Side-chain replacements in a minibinder against Contactin-1

A phenylalanine sits in a loop of the target, a fibronectin type-III domain of human Contactin-1, with an aspartate beside it and a patch of valines and leucine nearby. A helical minibinder of 90 residues is modelled against this surface. Every structure here is computed, and every binding outcome is inferred from those structures rather than measured.

Target sequence: APSDVGGGGGRNRELTITWAPLSREYHYGNNFGYIVAFKPFDGEEWKKVTVTNPDTGRYVHKDETMSPSTAFQVKVKAFNNKGDGPYSLVAVINSAQD

Starting binder sequence: SLLVRRTKREVIRIIKRGIREVRAEHKKARAKGDKAEFERAASRIVDDVLEALRKELKKVKKPKERAEVMRFILRLFQGMIRIANILAAQ

In silico complex, binder last:
């Protein structure tokens, strides 16, 4: 699982999620990336996005309907040609303040 | 308010129990030398804690009180997660 999952700050209507990228020994071939899952703290359904740049440790979600300074649950897992790794422990971060 | 104080007490109880469970699972996994078992157990415990905290937050309806309780939840939960991550690295 990726370490140092966190985030917060950024521009209005943004949720910035960060993590420490895994080293190249986990990349195994050319089909490596991360699945970033997030939801409002009191929400029930996870939204998932795929981040395929192996060296990035950042995803910014932009949503014009997003409430400012709102807490989100976030977690990240890596995948490669051999399959998916486990999700990180859930972190709680805030969306950007207006 | 009395509701906010009661809710904070319950949040403390939920977090304390979660930390005890994480430490207990770490001891068990360490005795077996099974790091992956600890990671799975910690993930389950964290999910259970988050669900319990979500239910407690729902009891607080007034926006200012809800925000106060949420900040309290964040501070305590982040402490628990720091402990769990330290244990997972061992």
């Amino acid at each position: 699982a990726p370490s140092d999952v966190g985030g917060g700050g950024g521009r209005n209507r943004e949720l910035t999620i960060t993590w420490a990228p895994l080293s190249r020994e986990y990349h195994y071939g050319n089909n490596f990336g991360y699945i970033v899952a997030f939801k409002p703290f009191d929400g029930e359904e996870w939204k998932k996005v795929t981040v395929t740049n192996p060296d990035t440790g950042r995803y910014v979600h932009k949503d014009e309907t997003m409430s400012p300074s709102t807490a989100f649950q976030v977690k990240v897992k890596a995948f490669n040609n051999k399959g998916d790794g486990p999700y990180s422990l859930v972190a709680v971060i805030n969306s950007a303040q207006d | 308010s009395l509701l906010v104080r009661r809710t904070k007490r319950e949040v403390i109880r939920i977090i304390k129990r979660g930390i005890r469970e994480v430490r207990a699972e770490h001891k068990k996994a360490r005795a077996k030398g099974d790091k992956a078992e600890f990671e799975r157990a910690a993930s389950r415990i964290v999910d259970d804690v988050l669900e319990a905290l979500r239910k407690e937050l729902k009891k607080v309806k007034k926006p200012k009180e809800r925000a106060e309780v949420m900040r309290f939840i964040l501070r305590l939960f982040q402490g628990m997660i720091r402990i769990a991550n330290i244990l997972a690295a061992q």

In the starting design, the first running best, Leu50 and Leu57 of helix 2 and Met70 and Ile73 of helix 3 surround that phenylalanine, target Phe41. Binder Arg54 and Arg66 meet target Asp42. Further along helix 3, Leu74 and Phe77 rest against target Val92, and Ile81 against target Leu89.

The first design changes Leu57 to Ala and Ile73 to Thr, and is predicted to weaken binding. Both original side chains lie against target Phe41, whereas the altered binder cannot be placed reliably. Removing hydrophobic cover from the ring is a plausible cause, though neither replacement is tested alone. The start remains the running best.

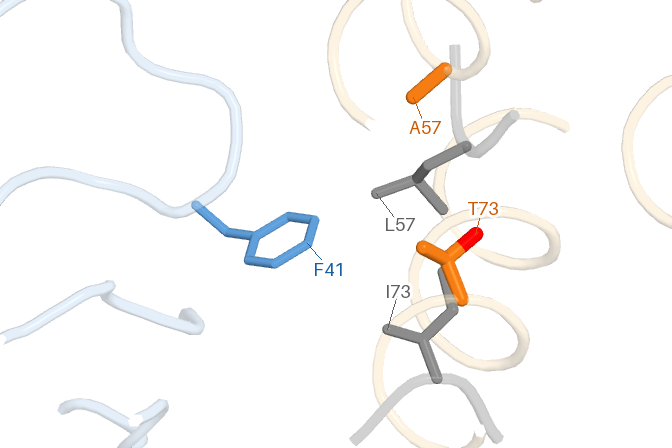
Leu57 to Ala and Ile73 to Thr beside target Phe41, with old side chains in gray, new ones in orange and target residues in blue. Dashes in these pictures mark polar contacts in a single prediction; the description keeps to bonds found in a majority of the models.

Changing Arg66 to Leu and Ile81 to Thr, both in helix 3, leaves predicted binding about the same. The salt bridge to target Asp42 disappears, and Thr81 leaves target Leu89 and only grazes Val90. Meanwhile binder Leu74 reaches target Ala71, and binder Gln78 forms a hydrogen bond to the backbone of target Val92. These gains may offset the losses. Neither replacement is kept.

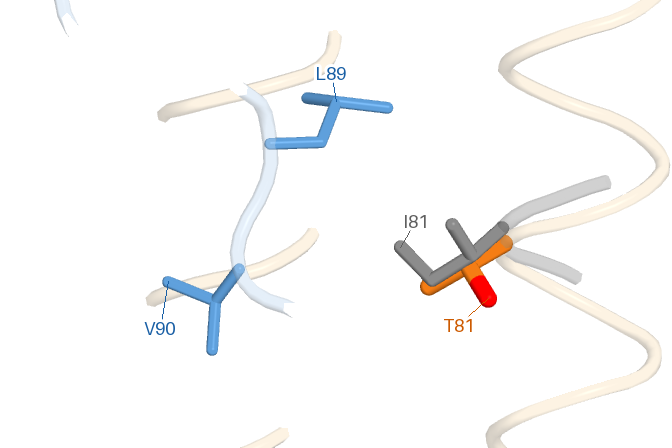
Ile81 to Thr, with target Leu89 and Val90.

In helix 2, Arg54 to Tyr together with Leu57 to Ile is predicted to weaken binding. The old residues touch target Asp42 and Phe41 respectively, but the new complex is too uncertain for its contacts to be read. A rigid ring or a differently branched side chain may fit this loop poorly. The pair is dropped.

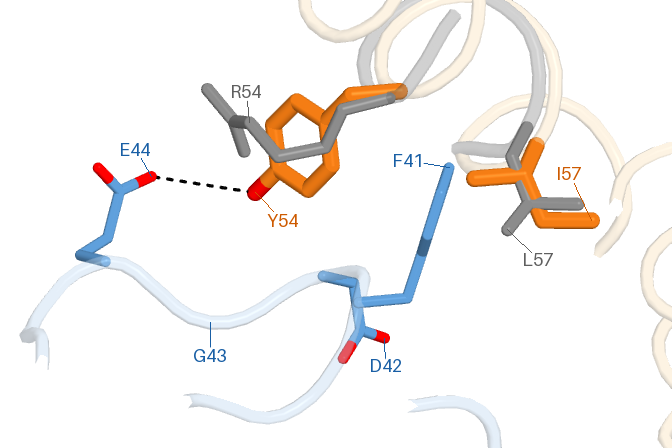
Arg54 to Tyr and Leu57 to Ile, with the target loop from Phe41 to Glu44.

Asp47 to Glu, also in helix 2, makes little difference to predicted binding. Aspartate only brushes target Val90, while the longer glutamate rests against it and forms a salt bridge with target Lys75. Binder Ile81, however, loses target Leu89. An added charge pair need not bring a net gain, and Asp47 stays.

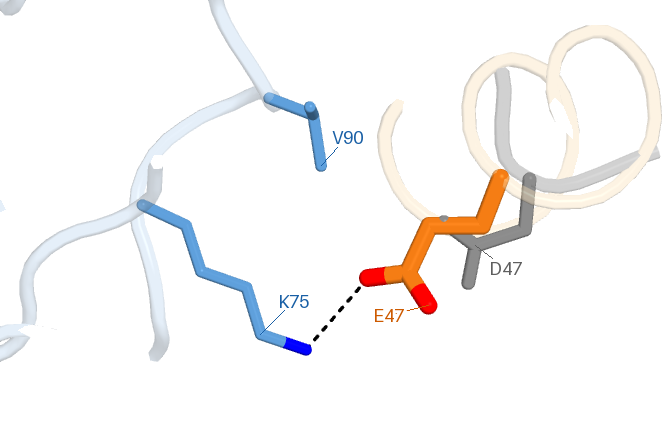
Asp47 to Glu, with target Lys75 and Val90.

Near the end of helix 3, Ala88 to Val is predicted to strengthen binding. Alanine has no consistent partner on the target, and valine just reaches target Leu89. A little more hydrophobic surface may help, although so faint a contact hardly explains the result. This design becomes the running best.

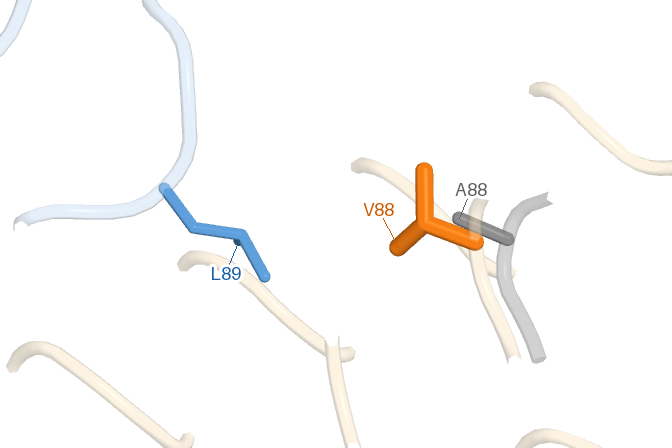
Ala88 to Val, with target Leu89.

The next design combines Leu57 to Lys in helix 2 with Phe77 to Ala in helix 3, and is predicted to strengthen binding. Position 57 trades hydrophobic contact with target Phe41 for a salt bridge with target Asp42, while position 77 lets go of target Val92. Binder Leu50 shifts its contact from target Phe41 to Val92, binder Arg54 meets Phe41, and binder Gln78 bonds to the Val92 backbone. Binder Ile81 loses target Leu89. The charge pair, the room left by the departing ring, or both may be responsible. Both replacements join Val88 in the running best.

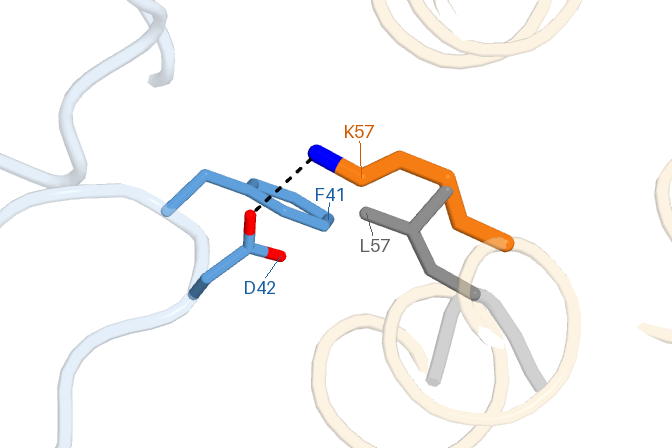
Leu57 to Lys, with target Phe41 and Asp42.

With Thr7 to Val and Ile12 to Arg, predicted binding is essentially unchanged. These helix 1 positions make no lasting contact with the target before or after, which probably explains the lack of effect. Neither replacement is carried forward.

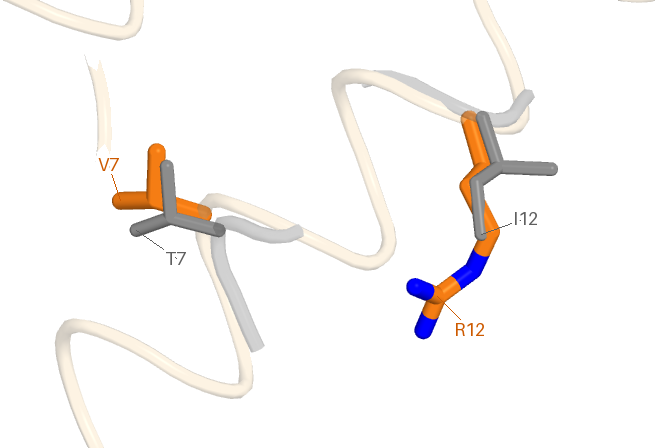
Thr7 to Val and Ile12 to Arg, with no target residue near enough to draw.

Leu53 to Tyr in helix 2 is predicted to weaken binding. Leucine skims target Phe41, but tyrosine finds no stable partner. Binder Leu50 leaves target Val90 and Val92 for Phe41, binder Arg54 loses Phe41, and binder Leu74 picks up target Phe41 and Ala71. The larger ring seems to push the binder into a less favorable position, so Leu53 is retained.

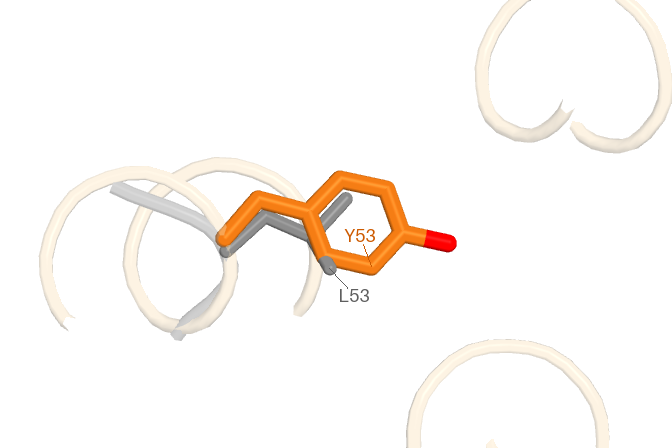
Leu53 to Tyr, with the old binder overlaid on the new pose and no target residue near enough to draw.

A design carrying Leu74 to Thr in helix 3 is predicted to strengthen binding. Both side chains lie against target Val92, so the contacts do not explain the difference. A smaller, partly polar residue may sit more comfortably beside this target strand. Thr74 enters the running best.

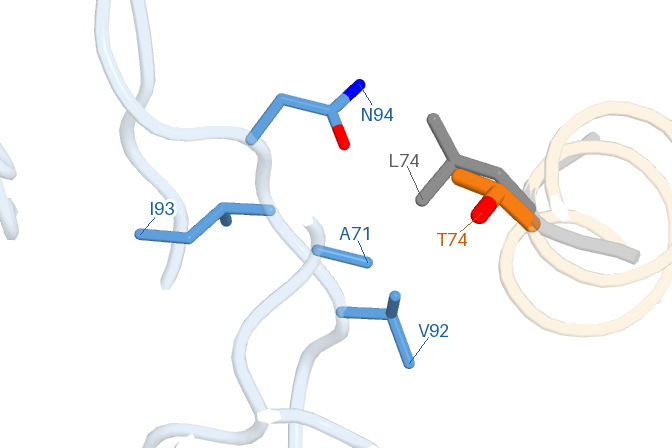
Leu74 to Thr, with target Ala71, Val92, Ile93 and Asn94.

Changing Leu50 to Tyr in helix 2 holds predicted binding about level. In the running best, leucine now spans target Phe41, Gln73, Val90 and Val92. Tyrosine preserves those contacts and adds a hydrogen bond to the Val90 backbone, while binder Ala77 settles against Val92. The new bond may only repay the cost of taking polar groups out of water. Leu50 stays.

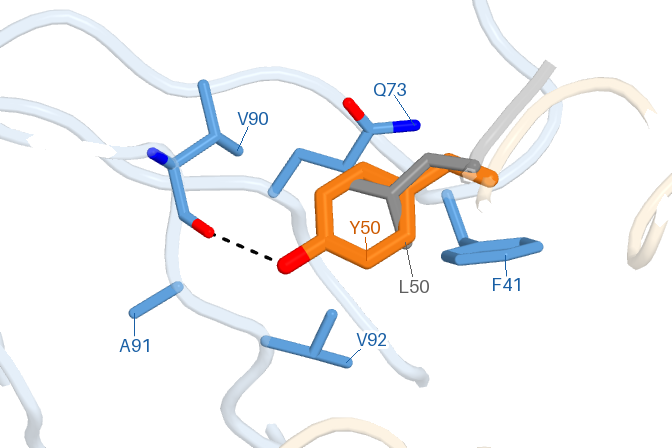
Leu50 to Tyr, with target Phe41, Gln73, Val90 and Val92.

At the same position, Leu50 to Thr is predicted to weaken binding greatly. Threonine scarcely reaches target Phe41 and Gln73 and loses the valines. Binder Met70 also leaves target Ala71, although binder Gln78 gains contact with target Val92. Taken with the tyrosine result, this suggests that position 50 needs enough hydrophobic bulk to span the patch. The replacement is discarded.

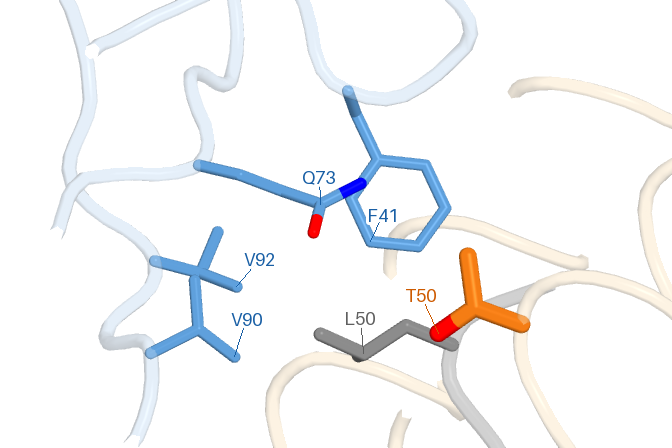
Leu50 to Thr, with target Phe41, Gln73, Val90 and Val92.

In helix 3, Ile81 to Phe is predicted to weaken binding. Isoleucine rests on target Val90, while phenylalanine spreads across target Val5, Leu89, Val90 and Ala91. The wider contact does not account for the loss, though fitting a rigid ring here may introduce strain. The running best keeps Ile81.

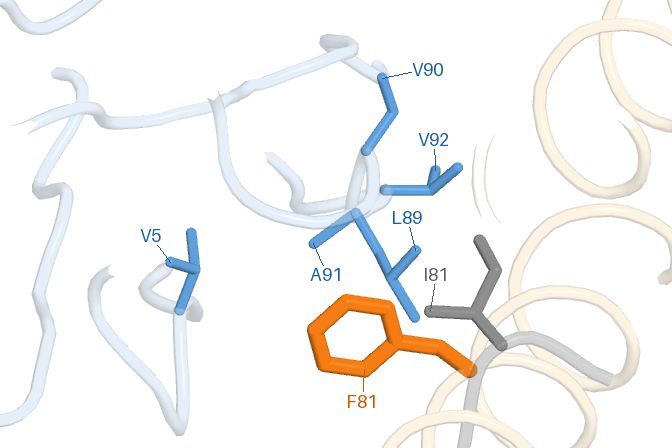
Ile81 to Phe, with target Val5, Leu89, Val90 and Ala91.

Together, Ala77 to Leu and Gln78 to Tyr in helix 3 are predicted to weaken binding sharply. Leu77 meets target Val92 more fully than alanine does, but Tyr78 loses the hydrogen bond to that residue's backbone and finds nothing in its place. Binder Ile81 also parts from target Val90. The missing bond is a likely contributor, though crowding at position 77 cannot be excluded. Both are set aside.

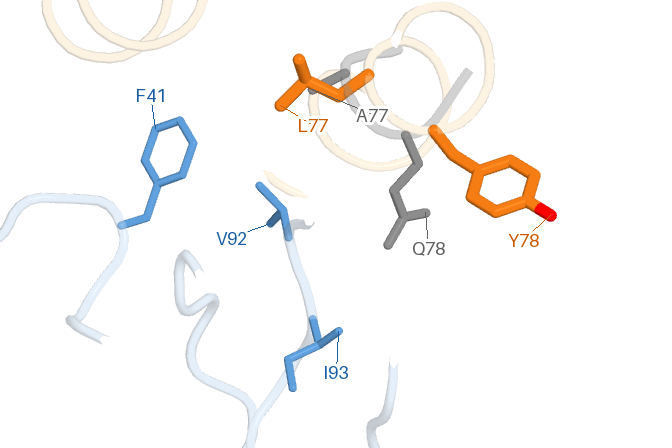
Ala77 to Leu and Gln78 to Tyr, with target Phe41, Val92 and Ile93.

Val88 to Leu has no clear effect on predicted binding. The longer side chain turns a glancing touch on target Leu89 into a fuller contact, yet valine apparently supplies whatever benefit this end of helix 3 offers. Val88 remains.

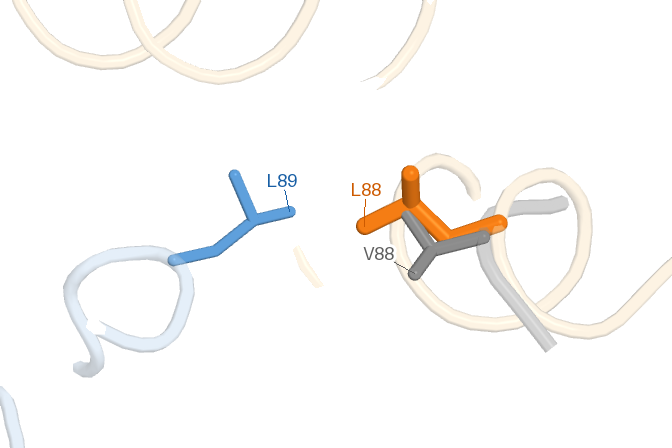
Val88 to Leu, with target Leu89.

On its own, Gln78 to Trp is predicted to weaken binding by a wide margin. The glutamine amide bonds to the backbone of target Val92, whereas the bulky indole merely brushes that residue. Tyrosine loses the same bond, which supports the inference that a slender polar side chain suits this spot. Gln78 is kept.

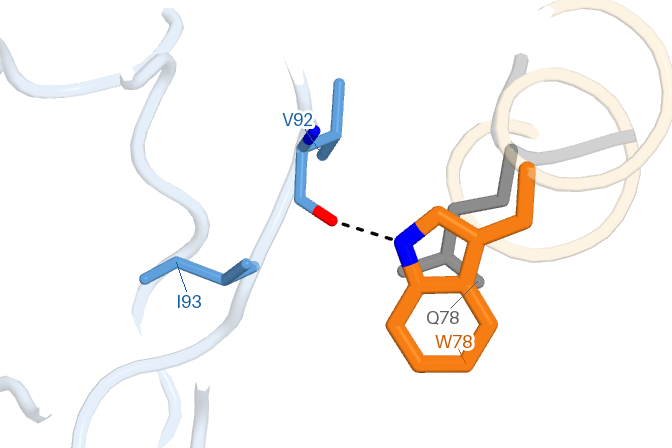
Gln78 to Trp, with target Val92 and Ile93.

Pairing Lys57 to Tyr in helix 2 with Asn85 to His in helix 3 is predicted to weaken binding severely. Tyrosine lies against target Asp42 but lacks the charge for lysine's salt bridge. His85 makes fuller contact with target Leu89 than asparagine does, binder Leu53 meets target Phe41, and binder Arg66 pairs with Asp42. These gains may be poor substitutes for the lysine bridge, though histidine could share the blame. Neither is adopted.

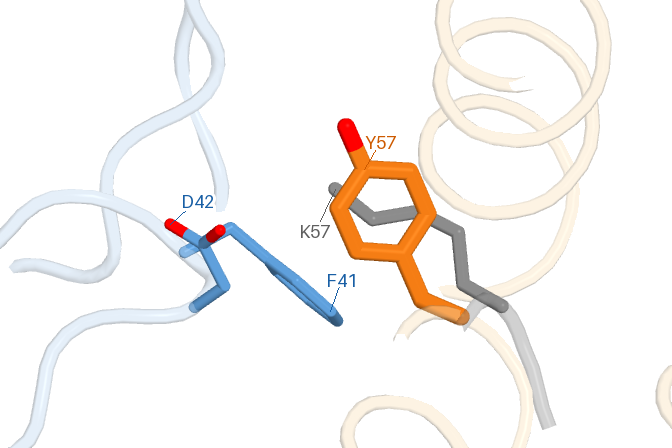
Lys57 to Tyr, with target Phe41 and Asp42.

The best design overall carries Leu57 to Lys, Leu74 to Thr, Phe77 to Ala and Ala88 to Val. It is predicted to bind far more strongly than the start, and its interface is modelled with confidence.

Final binder sequence: SLLVRRTKREVIRIIKRGIREVRAEHKKARAKGDKAEFERAASRIVDDVLEALRKEKKKVKKPKERAEVMRFITRLAQGMIRIANILVAQ

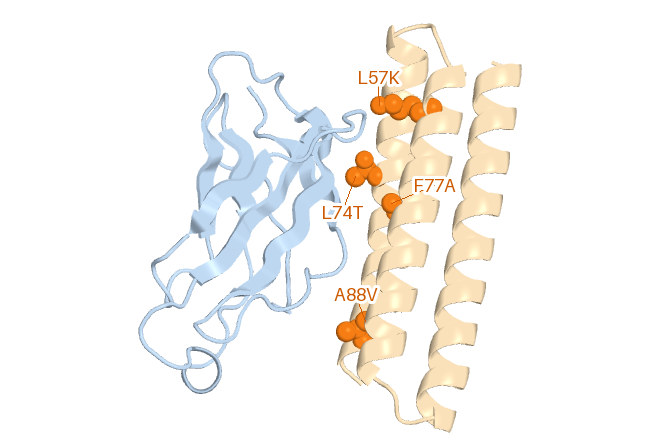
The whole final complex, with the target in pale blue, the binder in pale orange and side chains that differ from the start as orange spheres.

Against this target, the predictions favor hydrophobic cover for target Phe41, supplied by binder Leu50, Met70 and Ile73, with Arg54 lying across both the ring and target Asp42. Binder position 50 also reaches target Gln73, Val90 and Val92, and calls for a large side chain such as leucine or tyrosine. Lysine at 57, paired with target Asp42, is favored in combination with a small alanine at 77. Along helix 3, the preferred residues are threonine at 74 against target Val92, glutamine at 78 bonded to its backbone, isoleucine at 81 on target Val90, and valine or leucine at 88 near target Leu89.

The predictions argue against shrinking binder position 50, stripping the cover from target Phe41, or placing aromatic rings at binder positions 53, 78 and 81, and possibly 57. They favor side chains matched to the local space and chemistry over those that simply touch more of the target.